# A Minibinder at the Surface of a Peroxiredoxin

The target was a protein identified as a peroxiredoxin. Its binding site combined helical surface, bearing both hydrophobic and polar side chains, with a neighbouring loop.

Target sequence: MAEKCGIICNGTEPKNVYPTFIIGSTAASLGYEVVLFFIPGGGKAMEKGFLEEMSKAHENMPDLLDMLEAIKETGGKILTCELVTKLGIVKKEDLRDDTRIVSAAEFLGEIAGADITFAF

Starting sequence of the 93-residue minibinder: SIDELDKALDKIFAEIKNGRALELIIWLLIFLYRFYPPPTKEEQLKYLRVVLKFGKKVLDRQEKDPNANPKTIKRIRRAVNVAKKLIKEAENS

Predicted structure:
């Protein structure tokens, strides 16, 4: 039986983004059903090119794209709050293809019964 | 405490077989050092030596496992080298 791990990211600094992906990909590797949720404070992290640029800027850190792919390979969900686009933080066409825009209600439905949750 | 971390890592190494999970735990420990380092040089070195010990044990296990993913081994080796670099930097601070 797969346990669920929900992670909220509400910032775009390395100290927000790295633990989101490190803990998310670790949980995925341990067999958790992982759901990442980017809310307005973290929404820019889901803009095309952002993770690539951050990963290049921090050579002594794990590759953000490798961790994203690890989460996706286990069926993990990468969700972005609809407010990120509605508030104009990131245009819908500028969001990376591997995130899905959802409401807060949809997110809560995705992590219903989650055993572990984090917010960064 | 750092001694409690060392014991917890021994338990993690004994219980977790998944190389990717173990690799990412090394990276979590490196992340924590980079953004929330211990307050003294002595504690920094003690912490990093615990990380390096864990990383070397993981690397040794993975290199001896014929089913281990080569990309994971490469990433573990890189993490171990980062820990070694951080130790040298802390020693020279």
């Amino acid at each position: 039986m797969a346990e669920k791990c929900g992670i909220i990211c509400n910032g775009t600094e390395p100290k927000n983004v790295y633990p989101t992906f490190i803990i998310g990909s670790t949980a995925a590797s341990l067999g958790y059903e992982v759901v990442l949720f980017f809310i307005p404070g973290g929404g820019k992290a889901m803009e095309k090119g952002f993770l690539e640029e951050m990963s290049k800027a921090h050579e002594n850190m794990p590759d953000l794209l490798d961790m994203l792919e690890a989460i996706k390979e286990t069926g993990g969900k990468i969700l972005t709050c609809e407010l990120v686009t509605k508030l104009g933080i990131v245009k819908k066409e500028d969001l990376r293809d591997d995130t899905r825009i959802v409401s807060a209600a949809e997110f809560l439905g995705e992590i219903a019964g989650a055993d572990i949750t984090f917010a960064f | 405490s750092i001694d409690e971390l060392d014991k917890a890592l021994d338990k993690i190494f004994a219980e977790i077989k998944n190389g990717r999970a173990l690799e990412l735990i090394i990276w979590l420990l490196i992340f924590l050092y980079r953004f929330y380092p211990p307050p003294t040089k002595e504690e920094q070195l003690k912490y990093l030596r615990v990380v390096l010990k864990f990383g070397k044990k993981v690397l040794d296990r993975q290199e001896k496992d014929p089913n281990a993913n080569p990309k994971t081994i490469k990433r573990i080796r890189r993490a171990v080298n980062v820990a070694k670099k951080l130790i040298k930097e802390a020693e020279n601070s």

All structures and effects on binding described here were computed, and none was measured. Each round made one or two swaps in the template, meaning the best design up to that point.

## Helix 2 and the target's helical surface

Round 1 made the swap A21→F in the binder's helix 2, where alanine rested against target L30. The predicted hold on the target became far looser than the template's. No reliable bound arrangement emerged, but a plausible reading was that a phenyl ring could not fit where a methyl group had sat.

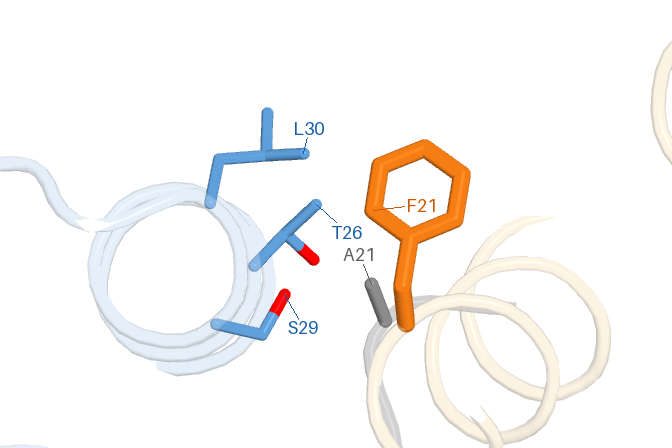
The A21→F swap beside target T26, S29 and L30, with the old side chain in gray, the new one in orange and target residues in blue. Only one of the repeated predictions is pictured each time, with dashes for its possible hydrogen bonds; some don't hold up in repeat predictions, and the text doesn't count them.

Round 2 tried R20→Y. The arginine lay against target S29 and hydrogen-bonded to the backbone of target D66. With tyrosine, affinity was expected to fall sharply. The binder could not be placed with confidence; perhaps a rigid ring could not reproduce the reach of arginine's flexible chain.

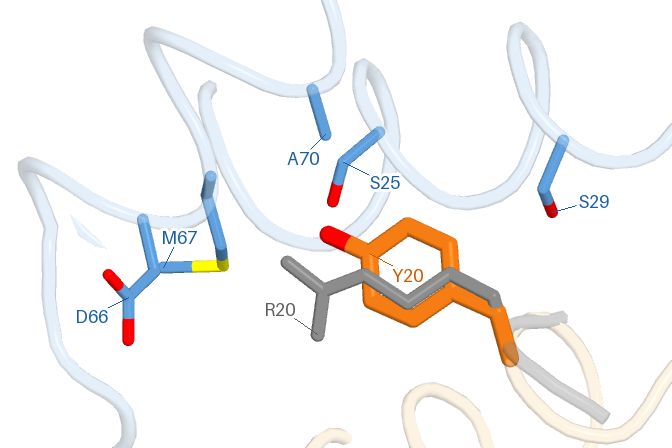
The R20→Y swap near target S29, D66 and M67.

Round 3 paired A21→F, at the contact with target L30, with F35→W, whose original ring met target P14 and K15. Against the template, the computed outcome was strongly negative for binding. The pose was uncertain, and since A21→F had been damaging alone, the pair revealed little about tryptophan.

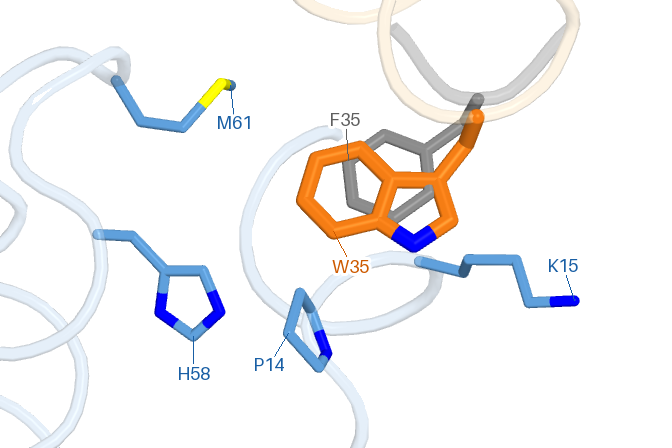
The F35→W swap among target P14, K15, H58 and M61.

## Along the target's loop

Round 4 introduced R75→Y in binder helix 4, where arginine only grazed target D66. This left the modelled hold looser. Tyrosine did settle against D66, so the added contact did not explain the loss, though removing a positive charge near a carboxylate may have mattered.

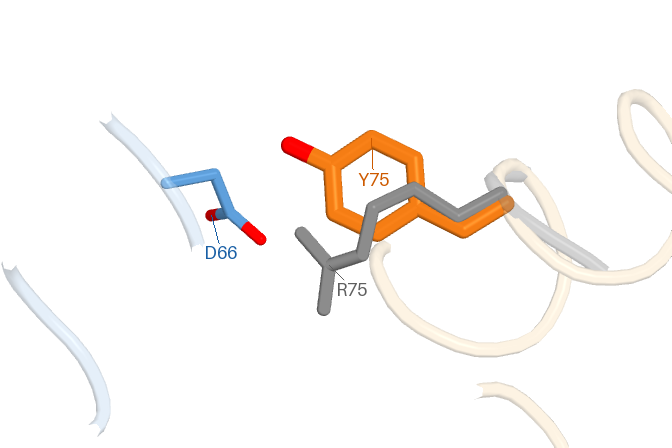
The R75→Y swap opposite target D66.

Round 5 combined R34→V and F35→W at the end of binder helix 2. The arginine had brushed target N60 and M61, while the phenylalanine lay on target P14 and K15. With this pair, predicted affinity rose, and the design became the template.

Valine now packed against target M61, tryptophan kept the old ring's partners and added target H58, and binder Y36 gained a contact with target K15. A compact hydrophobic group beside methionine and a broader ring probably buried more surface, although neither swap could be credited alone.

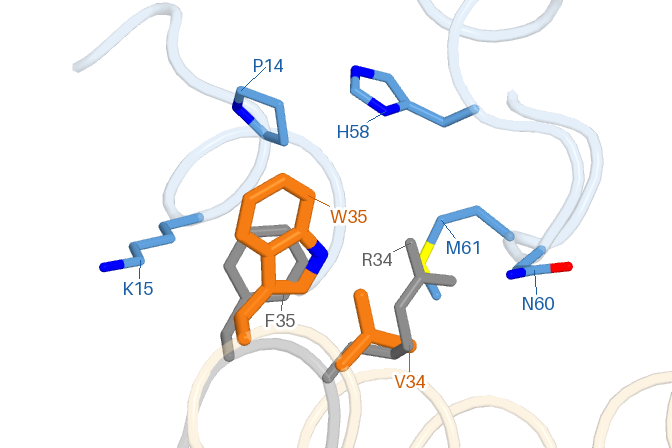
The R34→V and F35→W swaps with target P14, K15, H58, N60 and M61.

Round 6 tested R78→K in binder helix 4, where arginine hydrogen-bonded to the backbone of target E59 and M61. The computed effect on binding was negative. Lysine scarcely reached either residue. Since the charge was unchanged, the loop probably favored the length and multiple hydrogen-bond donors of arginine.

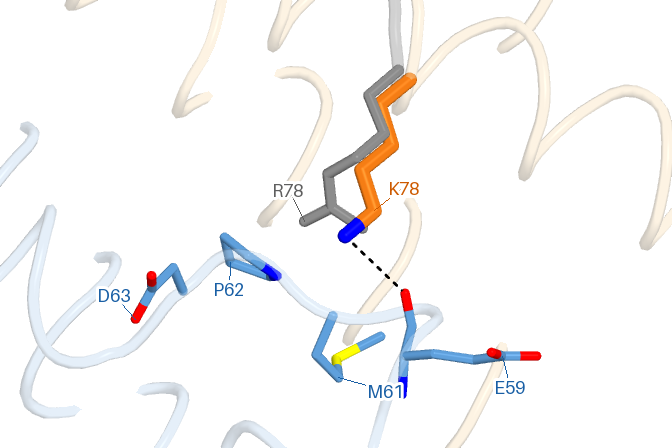
The R78→K swap beside target E59, M61, P62 and D63.

## The middle of helix 2 and its flanks

Round 7 made L24→Q and W35→D. The leucine had contacted target S25, T26 and M67, and the tryptophan target P14, K15 and H58. Together the swaps left the predicted hold much looser, with no dependable pose. Both put polar groups in place of hydrophobic surface, which likely made burial costly.

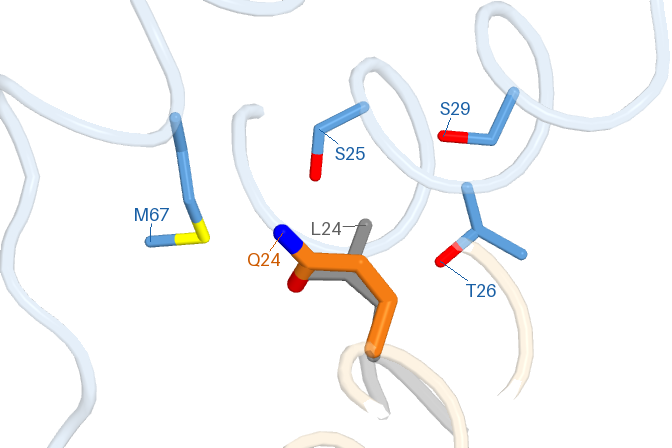
The L24→Q swap near target S25, T26 and M67.

Round 8 joined F31→I with K85→L. The binder's phenylalanine nestled among target K15, Y18, P19, I22 and M61; its lysine, on helix 4, formed a salt bridge with target E59 and a hydrogen bond with target N60. For a binder carrying both swaps, affinity was expected to drop steeply. The bound geometry was unresolved, and either lost aromatic packing or lost polar bonds could have been responsible.

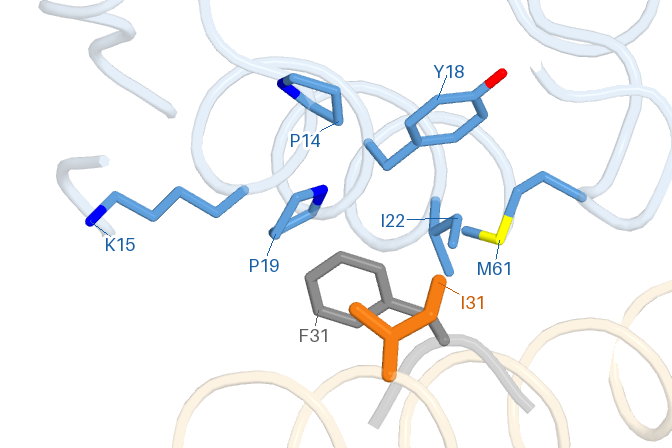
The F31→I swap among target K15, Y18, P19, I22 and M61.

Round 9 combined A21→N, at the contact with target L30, and R75→A, at the glancing contact with target D66. The computed result was strongly unfavorable, and no convincing complex formed. Asparagine may have crowded the leucine with a polar amide, but its effect could not be separated from that of removing arginine.

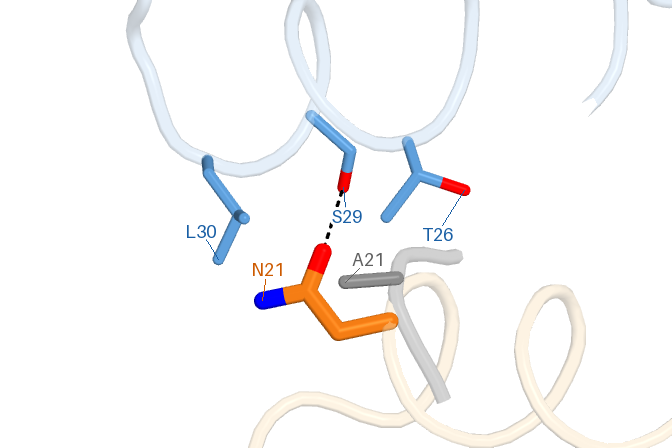
The A21→N swap beside target T26, S29 and L30.

Round 10 made L24→Q and L28→I, replacing one leucine that met target S25, T26 and M67 and another that met target I22. The modelled grip loosened greatly. Glutamine hydrogen-bonded to S25 and still touched T26 and M67, and isoleucine retained I22, but binder I16 lost target L30. The new bond may not have repaid the cost of stripping water from an amide, or the changed shapes may have shifted the helix.

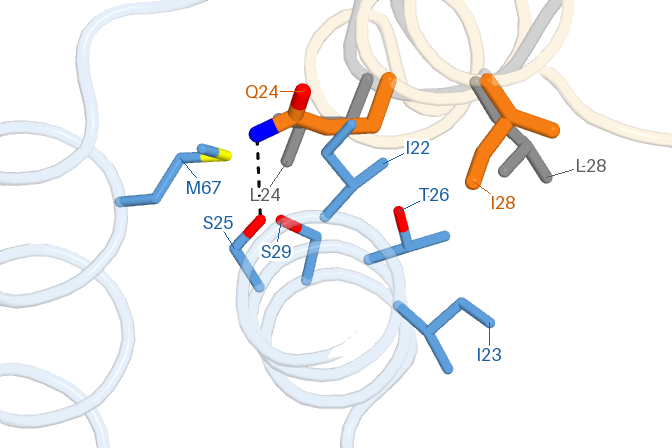
The L24→Q and L28→I swaps against target I22, S25, T26 and M67.

Round 11 paired A21→V with L28→E, whose original residues touched target L30 and I22, respectively. With these swaps, predicted affinity fell far below the template's. Valine contacted target S29 and L30, while glutamate only skimmed target I22 and I23. Binder I16 lost its contact with L30, and binder R20 its bond to target D66. Extra bulk could have wedged the surfaces apart, and a carboxylate was probably a poor partner for isoleucines.

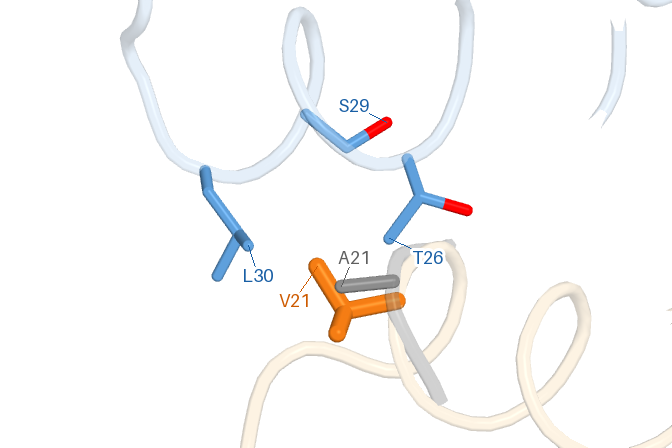
The A21→V swap facing target T26, S29 and L30.

## The loop and the helices beside it

Round 12 introduced L86→F in binder helix 4, where leucine hardly reached target N60. Compared with the template, the computed outcome was positive, and the swap was carried forward. Phenylalanine lay against N60, suggesting that the larger ring closed a gap at the loop. The gain came even though binder Y36 lost its packing against target K15.

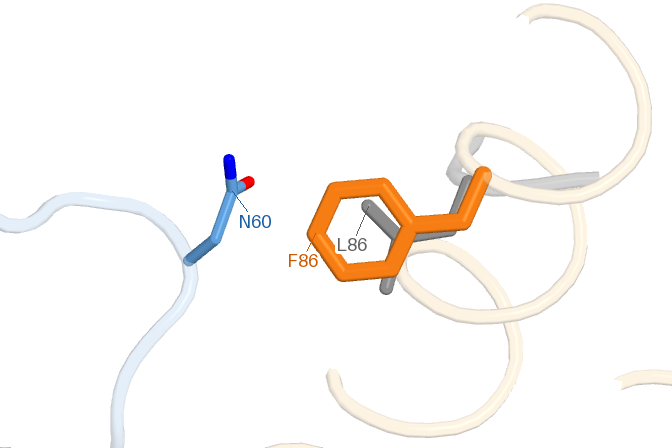
The L86→F swap next to target N60.

Round 13 tried R20→H with W35→D. In this template the arginine rested on target S29, and the tryptophan on target P14, K15 and H58. The predicted hold became far weaker, and no pose could be trusted. As in round 7, a small acid probably could not replace the indole's surface, though the shorter histidine may also have contributed.

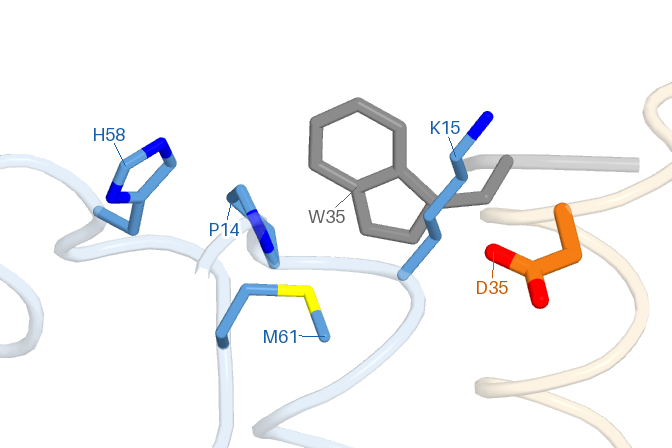
The W35→D swap near target P14, K15, H58 and M61.

Round 14 combined R20→V, at the contact with target S29, and the reversal F86→L, at the contact with target N60. With both in place, affinity was expected to fall substantially. Valine still met S29, whereas leucine again barely reached N60. Undoing round 12 likely explained part of the loss, and its size hinted that valine was also a poor substitute for arginine.

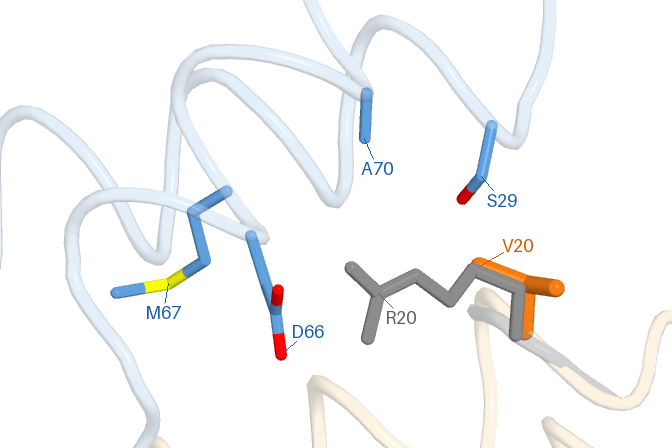
The R20→V swap with target S29, D66, M67 and A70.

Round 15 made F31→R alone, removing the ring that touched target K15, Y18, P19, I22 and M61. The calculated effect on binding was severely negative, and the binder's placement was uncertain. This largely hydrophobic patch presumably offered little compensation for burying a charge.

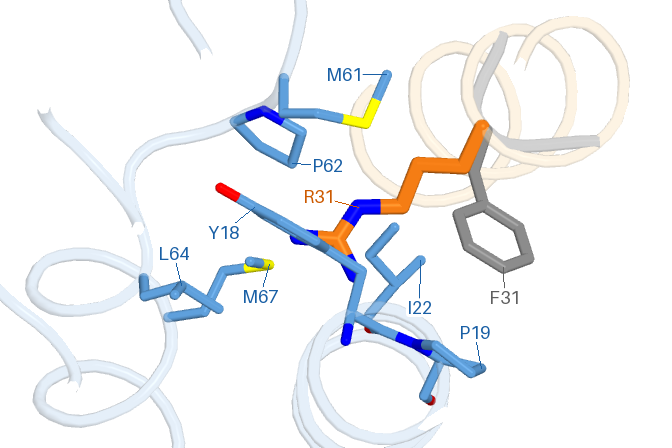
The F31→R variant laid onto the earlier design's pose, near target Y18, P19, I22 and M61.

Round 16 paired W35→Q with V82→T. Tryptophan had covered target P14, K15 and H58, and valine had met target N60. The swaps left the modelled hold much looser. Glutamine kept only K15, while threonine preserved the N60 contact. That pattern pointed toward the missing indole, without excluding a cost from threonine's hydroxyl.

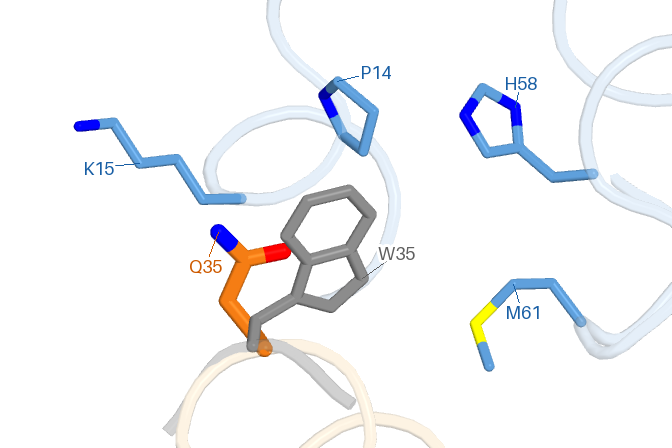
The W35→Q swap beside target P14, K15, H58 and M61.

Round 17 tested Y36→W in the binder loop after helix 2, where tyrosine lightly touched target K15. With tryptophan there, predicted affinity declined. The larger ring made the same marginal contact, so the contacts offered no explanation.

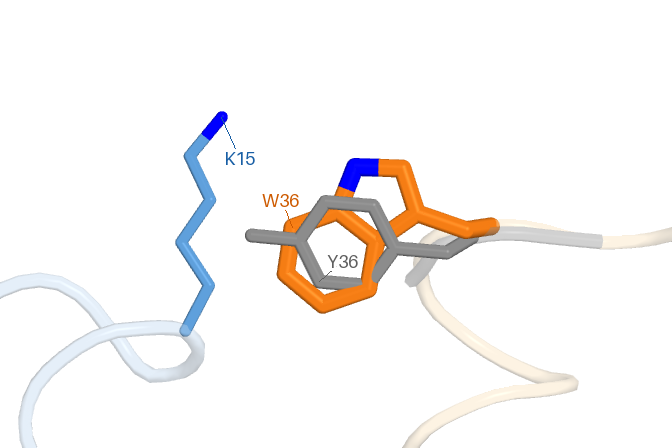
The Y36→W swap near target K15.

## The interface as a whole

The best design was that of round 12, carrying R34→V, F35→W and L86→F. It had a confidently modelled interface and was predicted to bind far better than the starting design.

Final sequence: SIDELDKALDKIFAEIKNGRALELIIWLLIFLYVWYPPPTKEEQLKYLRVVLKFGKKVLDRQEKDPNANPKTIKRIRRAVNVAKKFIKEAENS

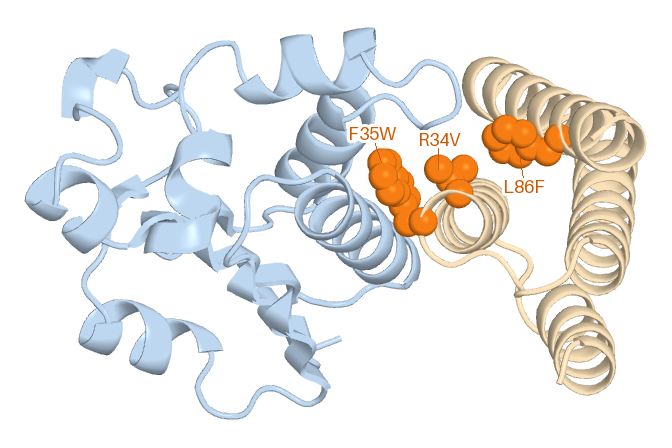
The final complex, with the target in pale blue, the binder in pale orange and side chains that differ from the start as orange spheres.

The predictions favored a hydrophobic face on binder helix 2: a small alanine at 21 against target L30, leucines at 24 and 28 against target M67 and I22, and phenylalanine at 31 in the patch around target Y18 and P19. At the end of that helix they favored valine at 34 together with tryptophan at 35, reaching target M61 and H58. The evidence for positions 24, 28, 34 and 35 came only from paired swaps.

At the target's loop, the predictions favored binder R78 for backbone hydrogen bonds and F86 for packing on target N60, with binder V82 and K85 retained alongside. Arginine also remained the preferred residue at binder positions 20 and 75. The changes to avoid, by these predictions, were added bulk at 21, polar or charged groups on the hydrophobic face, and lysine in place of arginine at 78.